# Editing a minibinder against a bacterial response regulator

The target is a bacterial response regulator, possibly just one domain of it.

Target sequence: MAPKVLIVEDTPLNMELAKDILEVAGFEVLAAVDAAQCFAILADHRPDLILMDVQLPGKDGLQITRELRANPETQDLTIVAMTAYAMVEDERRIKEAGCDGYLTKPIQTRMLAKQVASLLNRKREGASRVPEQDGRAS

Starting minibinder: SEFERKEAERRRALAEVERLGPTPQQAQLVSQHVEWLRQAKERARRSGREADKAEALEVLKRLLPFLARVISMIRARKAAQ

Here is the predicted structure of the unmutated complex.
């Protein structure tokens, strides 16, 4: 079965670009524009990975991540932050919220599908997690 | 061919986006999607494989509605002014 990715992103063109890239690469994509849609989708689906935009209006992506980690039904989901900022402080906050890694925005069209596939493989291969940033090896 | 016909459509749509005046964010995302098409076309050219040619066509087919959406958003913004 195709790997399933939930994208949580409020900006329509950002969402469409990421969805297009992943679907062409063979992923099944679910889309949520806010926390409410994210939780509603998770009630009926179990994605293999969540791409979580950190900068969401209202409840931000790190807050959503903390709530998912606090819920036994979703605490083990793979969650990868999407962020405009990847300073050391941002990396710490992302890790502390419980994200398994992060990708920087603007998304790198050449690399997005490879980055997602790589993050999925690391989760399936081991218990230990190593957050990765933009410059990861392919 | 289907690819050549859609590529001509894409060039016209991109010119229309530029004429109408995208926001900087819209221009950036258009540029990223166009770059994705360029990369797919180059892979198909270098490999000659039918799978890579099919992928380039699929990218082009997704870029067309993306550009149509950008055009629609620009026109809606101007109509509201």
């Amino acid at each position: 079965m195709a790997p399933k990715v939930l994208i949580v992103e409020d900006t329509p063109l950002n969402m469409e670009l990421a969805k297009d890239i992943l679907e062409v690469a063979g992923f099944e994509v679910l889309a949520a524009v806010d926390a409410a849609q994210c939780f509603a989708i998770l009630a009926d689906h179990r994605p293999d990975l969540i791409l979580m935009d950190v900068q969401l209006p209202g409840k931000d992506g790190l807050q959503i991540t903390r709530e998912l980690r606090a819920n036994p039904e979703t605490q083990d989901l793979t969650i990868v932050a999407m962020t405009a900022y990847a300073m050391v402080e941002d990396e710490r906050r992302i890790k502390e919220a419980g994200c398994d890694g992060y990708l920087t925005k603007p998304i790198q069209t050449r690399m997005l599908a490879k980055q997602v596939a790589s993050l999925l493989n690391r989760k399936r291969e081991g218990a230990s997690r190593v957050p990765e940033q933009d410059g990861r090896a392919s | 061919s289907e690819f050549e016909r859609k590529e001509a459509e894409r060039r016209r749509a991109l010119a229309e986006v530029e004429r109408l005046g995208p926001t900087p964010q819209q221009a950036q995302l258009v540029s990223q999607h166009v770059e994705w098409l360029r990369q797919a076309k180059e892979r198909a050219r270098r490999s000659g494989r039918e799978a890579d040619k099919a992928e380039a066509l699929e990218v082009l087919k997704r870029l067309l509605p993306f550009l149509a959406r950008v055009i629609s958003m620009i026109r809606a913004r101007k109509a509201a002014q």

All structures and binding effects described here were computed rather than measured.

## 1. L29A/E55R

L29, on the binder's second helix, lay against the target's L13 and N14, while E55, on the third, met the target's V24. The variant ranked about level with the starting design, which was retained. A29 still reached L13 but not N14, and R55 stayed on V24. Either both edits mattered little or their effects cancelled.

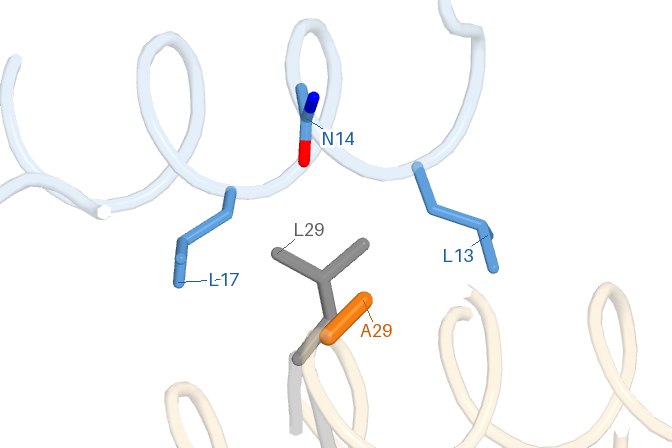
L29A near target L13, N14 and L17, with the old side chain gray, the new one orange and target residues blue. Each close-up shows one of several predicted models, with close polar atoms joined by dashes; some don't hold up in repeat predictions, and the text doesn't count them.

## 2. E58F

The binder's E58, on the third helix, only grazed the target's V24. With phenylalanine there, the design was far less likely to bind, by the model. No reliable bound arrangement emerged, so there were no contacts to interpret; a rigid ring may simply have been too bulky for this spot.

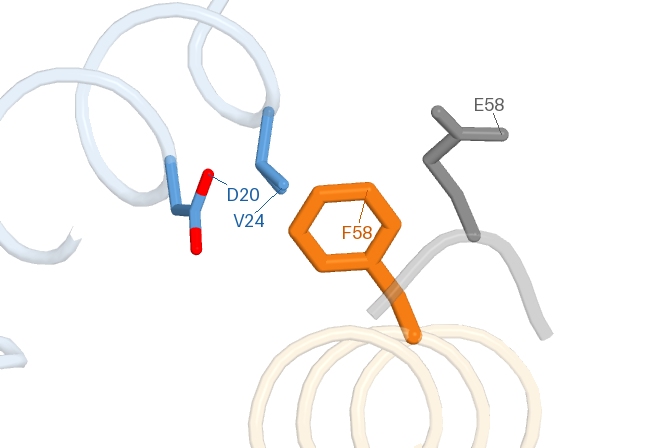
E58F with target D20 and V24.

## 3. L29V/Q32F

Besides L29, this variant replaced Q32, which rested on the target's L17 and hydrogen-bonded to the backbone of its I107. Predicted affinity hardly moved, and neither edit was kept. V29 touched L13 and L17, while F32 gave up the hydrogen bond and settled against the target's P106. New nonpolar contacts may have offset the lost polar one.

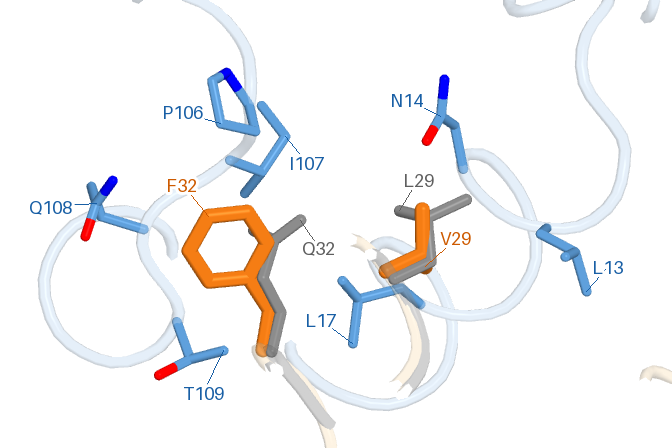
L29V/Q32F with target L13, N14, L17 and P106 to T109.

## 4. Q26W/R62D

Q26, on the binder's second helix, touched the target's L13. R62, on the third, lay across the target's D20 and V24 and formed salt bridges with D20 and E23. The pair ranked far worse, and the model could not place the binder with confidence. An aspartate facing those carboxylates would probably be repelled, though the tryptophan may share the blame.

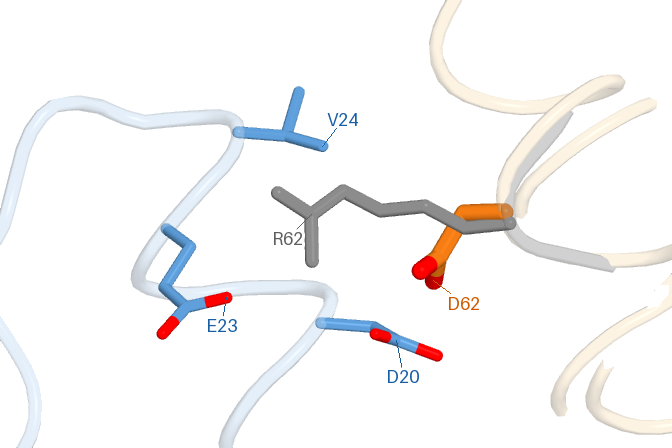
R62D laid onto the earlier design's pose, with target D20, E23 and V24.

## 5. Q39E/E55R

The binder's Q39 leaned on R110 in a target loop, and E55 on the target's V24. Together the edits were predicted to boost binding, and this became the best design so far. E39 stayed against R110 and added a hydrogen bond to the target's T109, while R55 gained one to the backbone of V24. An acid beside R110 and a base near the target's acidic helix both made electrostatic sense, but the gain could not be assigned to either alone.

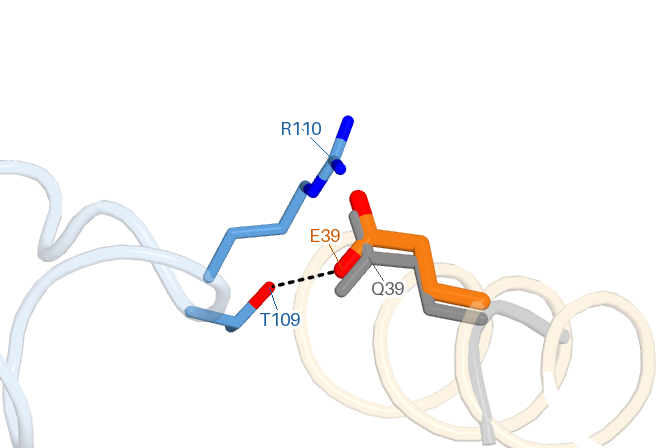
Q39E with target T109 and R110.

## 6. Q28W/M73V

Q28, on the binder's second helix, contacted the target's P106, and M73, on the third, its L13. Predicted affinity was far lower. W28 remained on P106, but the shorter V73 no longer held on to the target. The binder's Q26 also left L13, and Q32 lost both L17 and its backbone hydrogen bond, suggesting that one or both edits had disturbed how the helices sat.

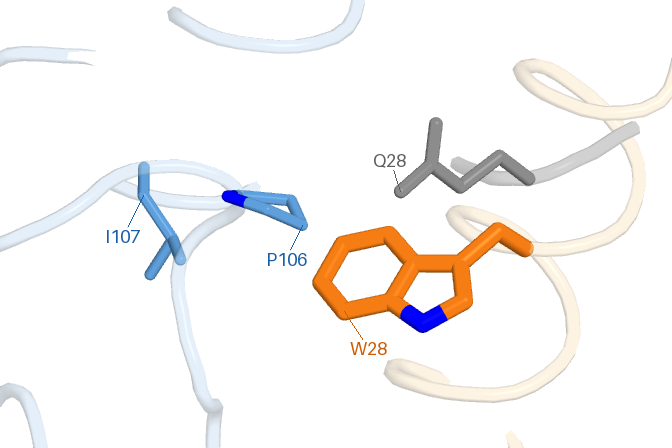
Q28W with target P106 and I107.

## 7. R62Y

In the best design so far, R62 lay along the target's D20, E23 and V24, pairing with both acids. Tyrosine ranked far worse and left the binding mode uncertain. This single edit isolated the position, and the likely lesson was that an aromatic ring with a hydroxyl could not replace a long, positively charged side chain here.

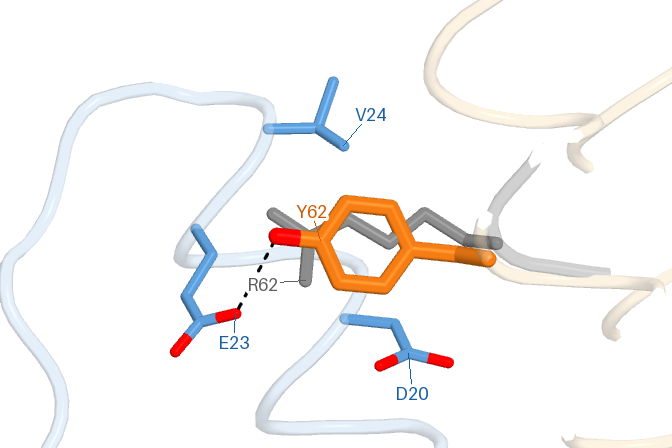
R62Y with target D20, E23 and V24.

## 8. Q28N/R62L

This variant shortened Q28, next to the target's P106, and put leucine in place of the salt-bridging R62. It was predicted to diminish binding sharply. N28 kept P106, but L62 touched only D20, with no charge to offer it. The binder's H33 lost its hydrogen bond to D20, and Q26 and Q32 slipped off the target's L13 and L17, respectively. Given the other replacements at 62, losing arginine was the likelier cause.

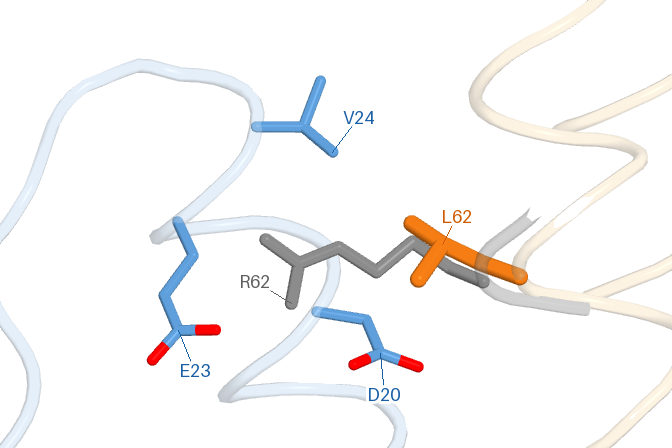
R62L with target D20, E23 and V24.

## 9. H33K/E58V

H33, on the binder's second helix, touched the target's L17 and hydrogen-bonded to D20; E58 now rested on the target's V24. By the model, the variant was about as likely to bind as before, and it was not adopted. K33 kept L17 and made a salt bridge with D20, whereas V58 only brushed V24. Small losses elsewhere, including the contact between the binder's F66 and L17, may have balanced the new charge pair.

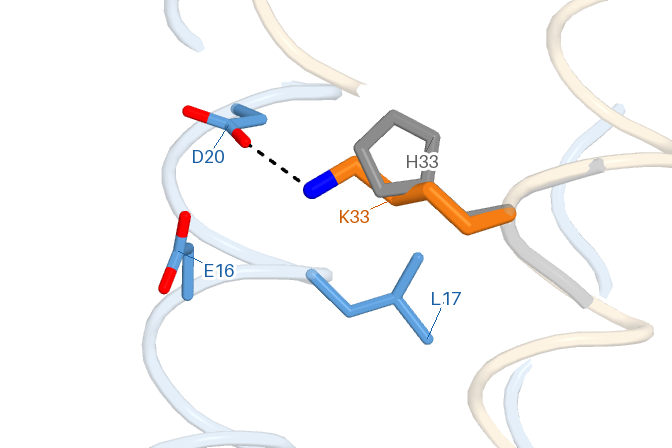
H33K with target E16, L17 and D20.

## 10. L29V/E39K

L29 sat against the target's L13 and N14, and E39 engaged its T109 and R110. The ranking was essentially unchanged, so the best design so far stood. V29 again traded N14 for L17, K39 made no lasting contact, and the binder's R55 lost its hydrogen bond to V24. Reversing the charge at 39 was surprisingly well tolerated, which suggested that the glutamate was not essential, unless valine compensated.

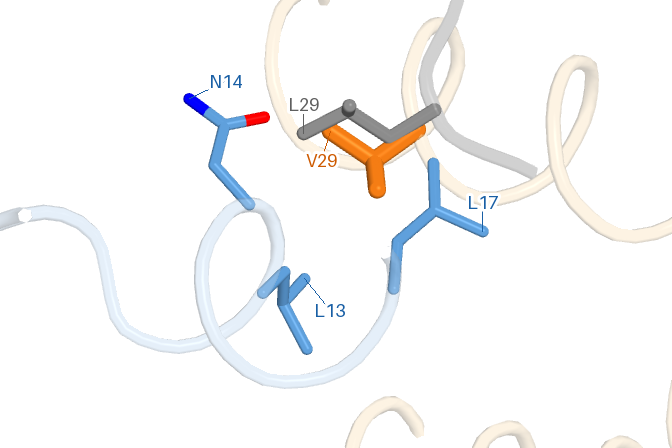
L29V with target L13, N14 and L17.

## 11. W36F

W36, on the binder's second helix, spanned the target's D20, I21, V24 and T109. Phenylalanine gave a higher predicted affinity and was carried forward. F36 kept all of these but D20, while the binder's H33 came to lie against D20 and its V59 against V24. The smaller ring probably let its neighbours settle closer, outweighing the loss of Q26's contact with target L13 and of R55's hydrogen bond.

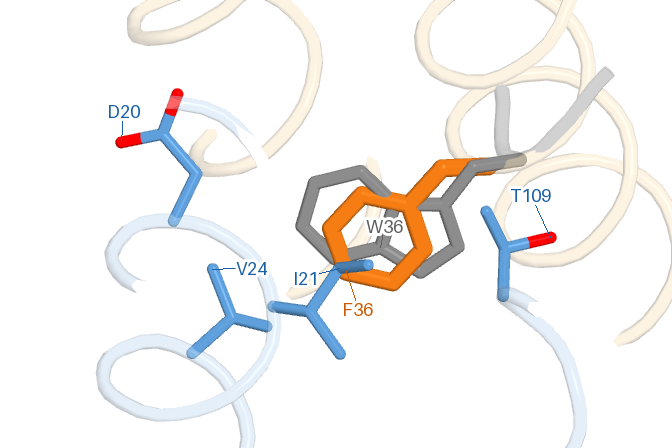
W36F with target D20, I21, V24 and T109.

## 12. Q25R/L29I

Q25, on the binder's second helix, skimmed the target's T11 and N14, and L29 contacted L13 and N14. The variant ranked far worse. R25 remained just as peripheral, and I29 kept only L13. These contacts did not explain so large a drop, since variants with alanine or valine at 29 had also lost N14 without a net penalty.

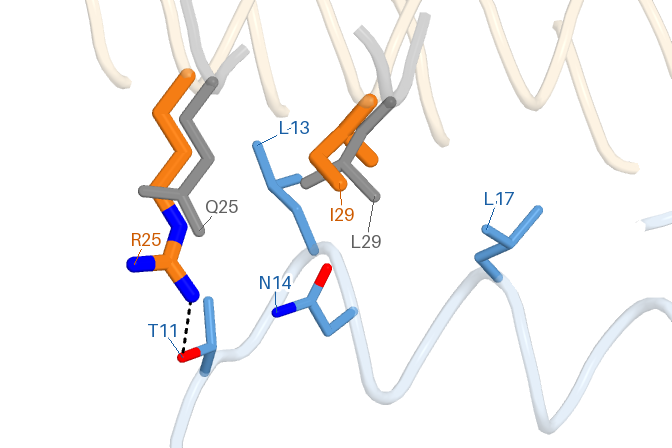
Q25R/L29I with target T11, L13, N14 and L17.

## 13. Q26Y/F36A

By now Q26 made only glancing contact with the target's L13, while F36 covered its I21, V24 and T109. The model judged this variant much less likely to bind. Y26 did engage L13, but A36 scarcely reached I21 and T109, and the binder's E39 lost its hydrogen bond to T109. Removing the ring probably left a hydrophobic patch unfilled, although the tyrosine's effect was not separated out.

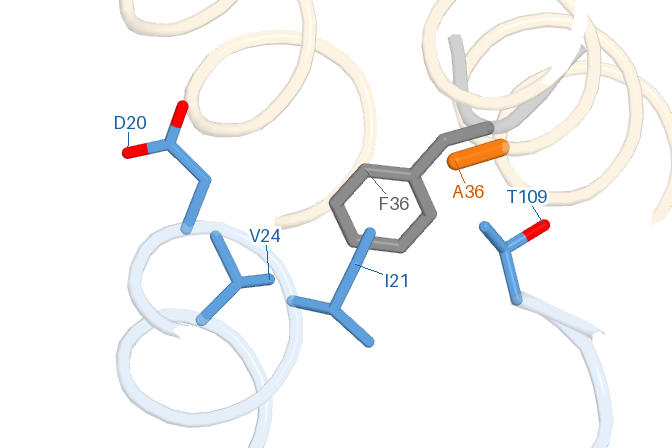
F36A with target D20, I21, V24 and T109.

## 14. R69K/M73Q

R69 and M73, a turn apart on the binder's third helix, both lay against the target's L13, and R69 also formed a salt bridge with its E16. The edits were predicted to diminish binding greatly, and no dependable complex was obtained. Lysine kept the charge but lacked arginine's reach and flat guanidinium group, while glutamine brought a polar amide beside a leucine. Either could have been responsible.

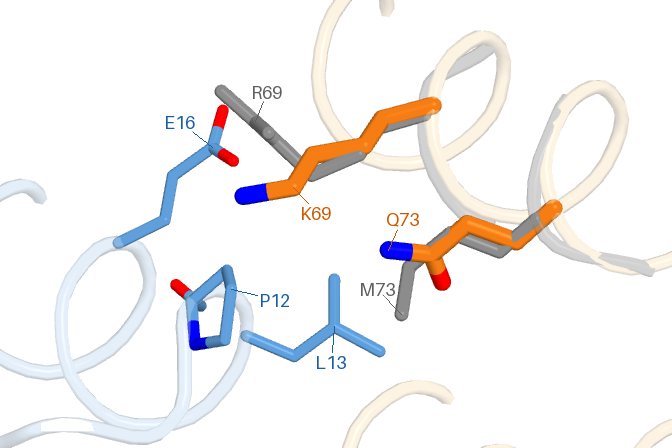
R69K/M73Q laid onto the earlier design's pose, with target P12, L13 and E16.

## 15. R69Y

Here R69 was changed alone, with its contacts to the target's L13 and E16 at stake. Predicted affinity was much lower, and the binder's placement was again uncertain. Tyrosine could in principle cover a leucine but could not form the salt bridge. Together with the lysine variant, this suggested that arginine's shape might matter as well as its charge.

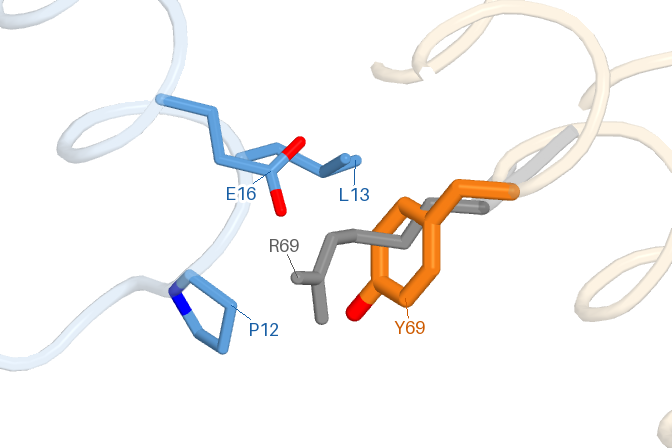
R69Y with target P12, L13 and E16.

## 16. Q32S

The binder's Q32 linked two parts of the target, touching L17 on the helix and hydrogen-bonding to the I107 backbone in the loop. Serine ranked worse. It made only faint contact with L17, P106, I107 and T109, apparently being too short to span the gap and keep the hydrogen bond.

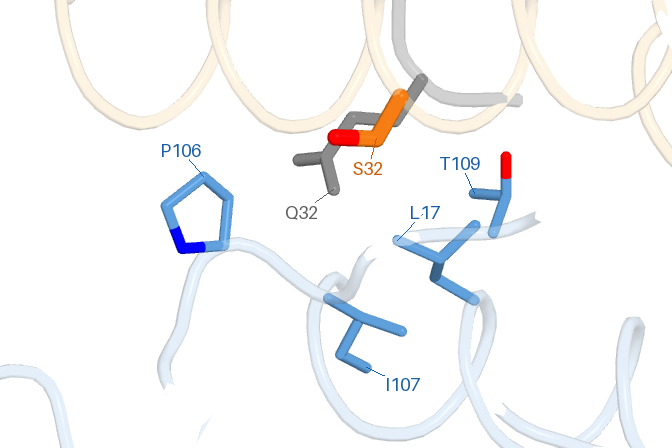
Q32S with target L17, P106, I107 and T109.

## 17. M73W

M73 was one of several binder side chains gathered around the target's L13. Tryptophan left predicted affinity about where it was, and methionine was retained. W73 moved over to the target's P12, seemingly exchanging one nonpolar contact for another. This edge of the interface appeared to have room for bulk without rewarding it.

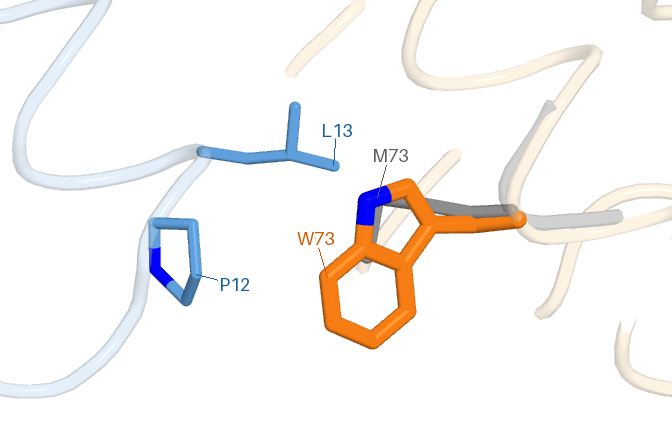
M73W with target P12 and L13.

## 18. R10M/H33Y

R10, on the binder's first helix, had no persistent contact with the target, while H33 lay against the target's L17 and D20 and hydrogen-bonded to the latter. The variant ranked better and became the best design so far. M10 stayed out of the interface, Y33 preserved all of histidine's interactions, and the binder's F36 gained contact with D20. A snugger fit around the larger ring was plausible, but an indirect effect of M10 could not be excluded.

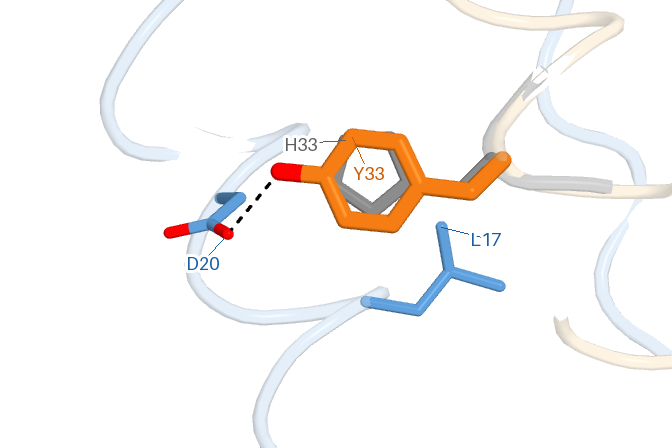
H33Y with target L17 and D20.

## 19. Q32Y

Q32 still contacted the target's L17 and the backbone of I107. With tyrosine, the design was less likely to bind, by the model, and glutamine stayed. Y32 touched only the target's P106, so losing the link between helix and loop probably cost it. Phenylalanine had shifted the same way without a net penalty, but alongside L29V, whose valine may have compensated by covering L17.

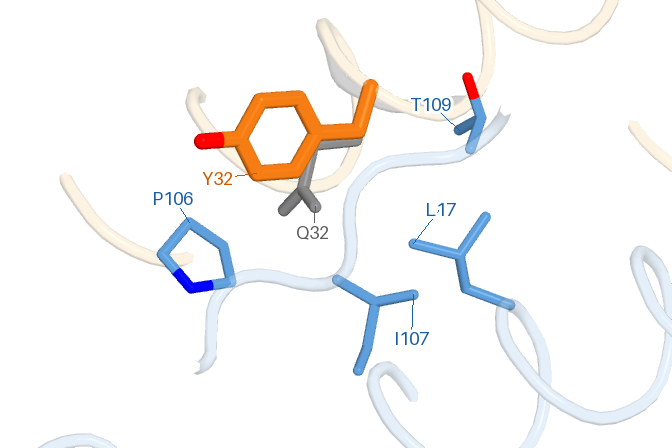
Q32Y with target L17, P106, I107 and T109.

## What this target wants from a binder

The best design overall was variant 18, carrying R10M/H33Y/W36F/Q39E/E55R. It ranked far better than the start, with a confidently predicted interface.

Final minibinder: SEFERKEAEMRRALAEVERLGPTPQQAQLVSQYVEFLREAKERARRSGREADKARALEVLKRLLPFLARVISMIRARKAAQ

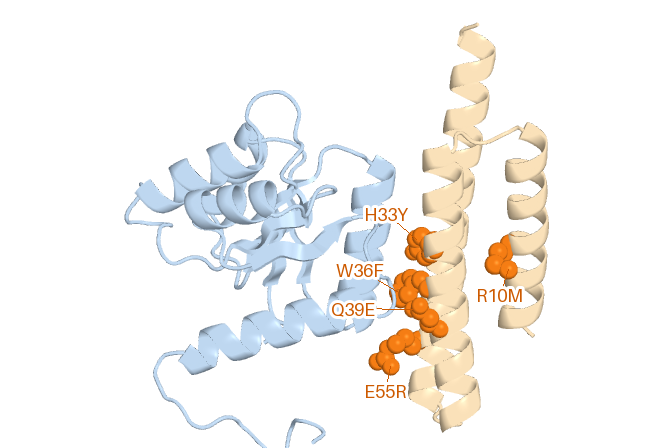
The final complex, with the target pale blue, the binder pale orange and side chains that differ from the start as orange spheres.

The predictions favored a binder whose second and third helices covered the nonpolar face of the target's helix and paired with the acids alongside it. The clearest preferences were for arginine at binder position 62, facing target D20 and E23, and at 69, facing E16. Every variant replacing either ranked far worse.

On the second helix, the model preferred phenylalanine to tryptophan at 36, over target I21, V24 and T109. Glutamine suited 32, where it could reach the target's I107 backbone. Tyrosine at 33, hydrogen-bonded to target D20, was favored together with R10M. Likewise, E39 beside target T109 and R110 and R55 beside V24 helped as a pair, though neither was shown to be essential.

Around the target's L13, the best design kept the binder's nonpolar L29, F66, V70 and M73. Positions 66 and 70 were never varied, and 29 and 73 allowed some latitude in size.

The predictions argued against phenylalanine at binder position 58 and serine or tyrosine at 32. They also cautioned, less directly, against alanine at 36, valine or glutamine at 73, and Q25R/L29I, each seen only in paired edits.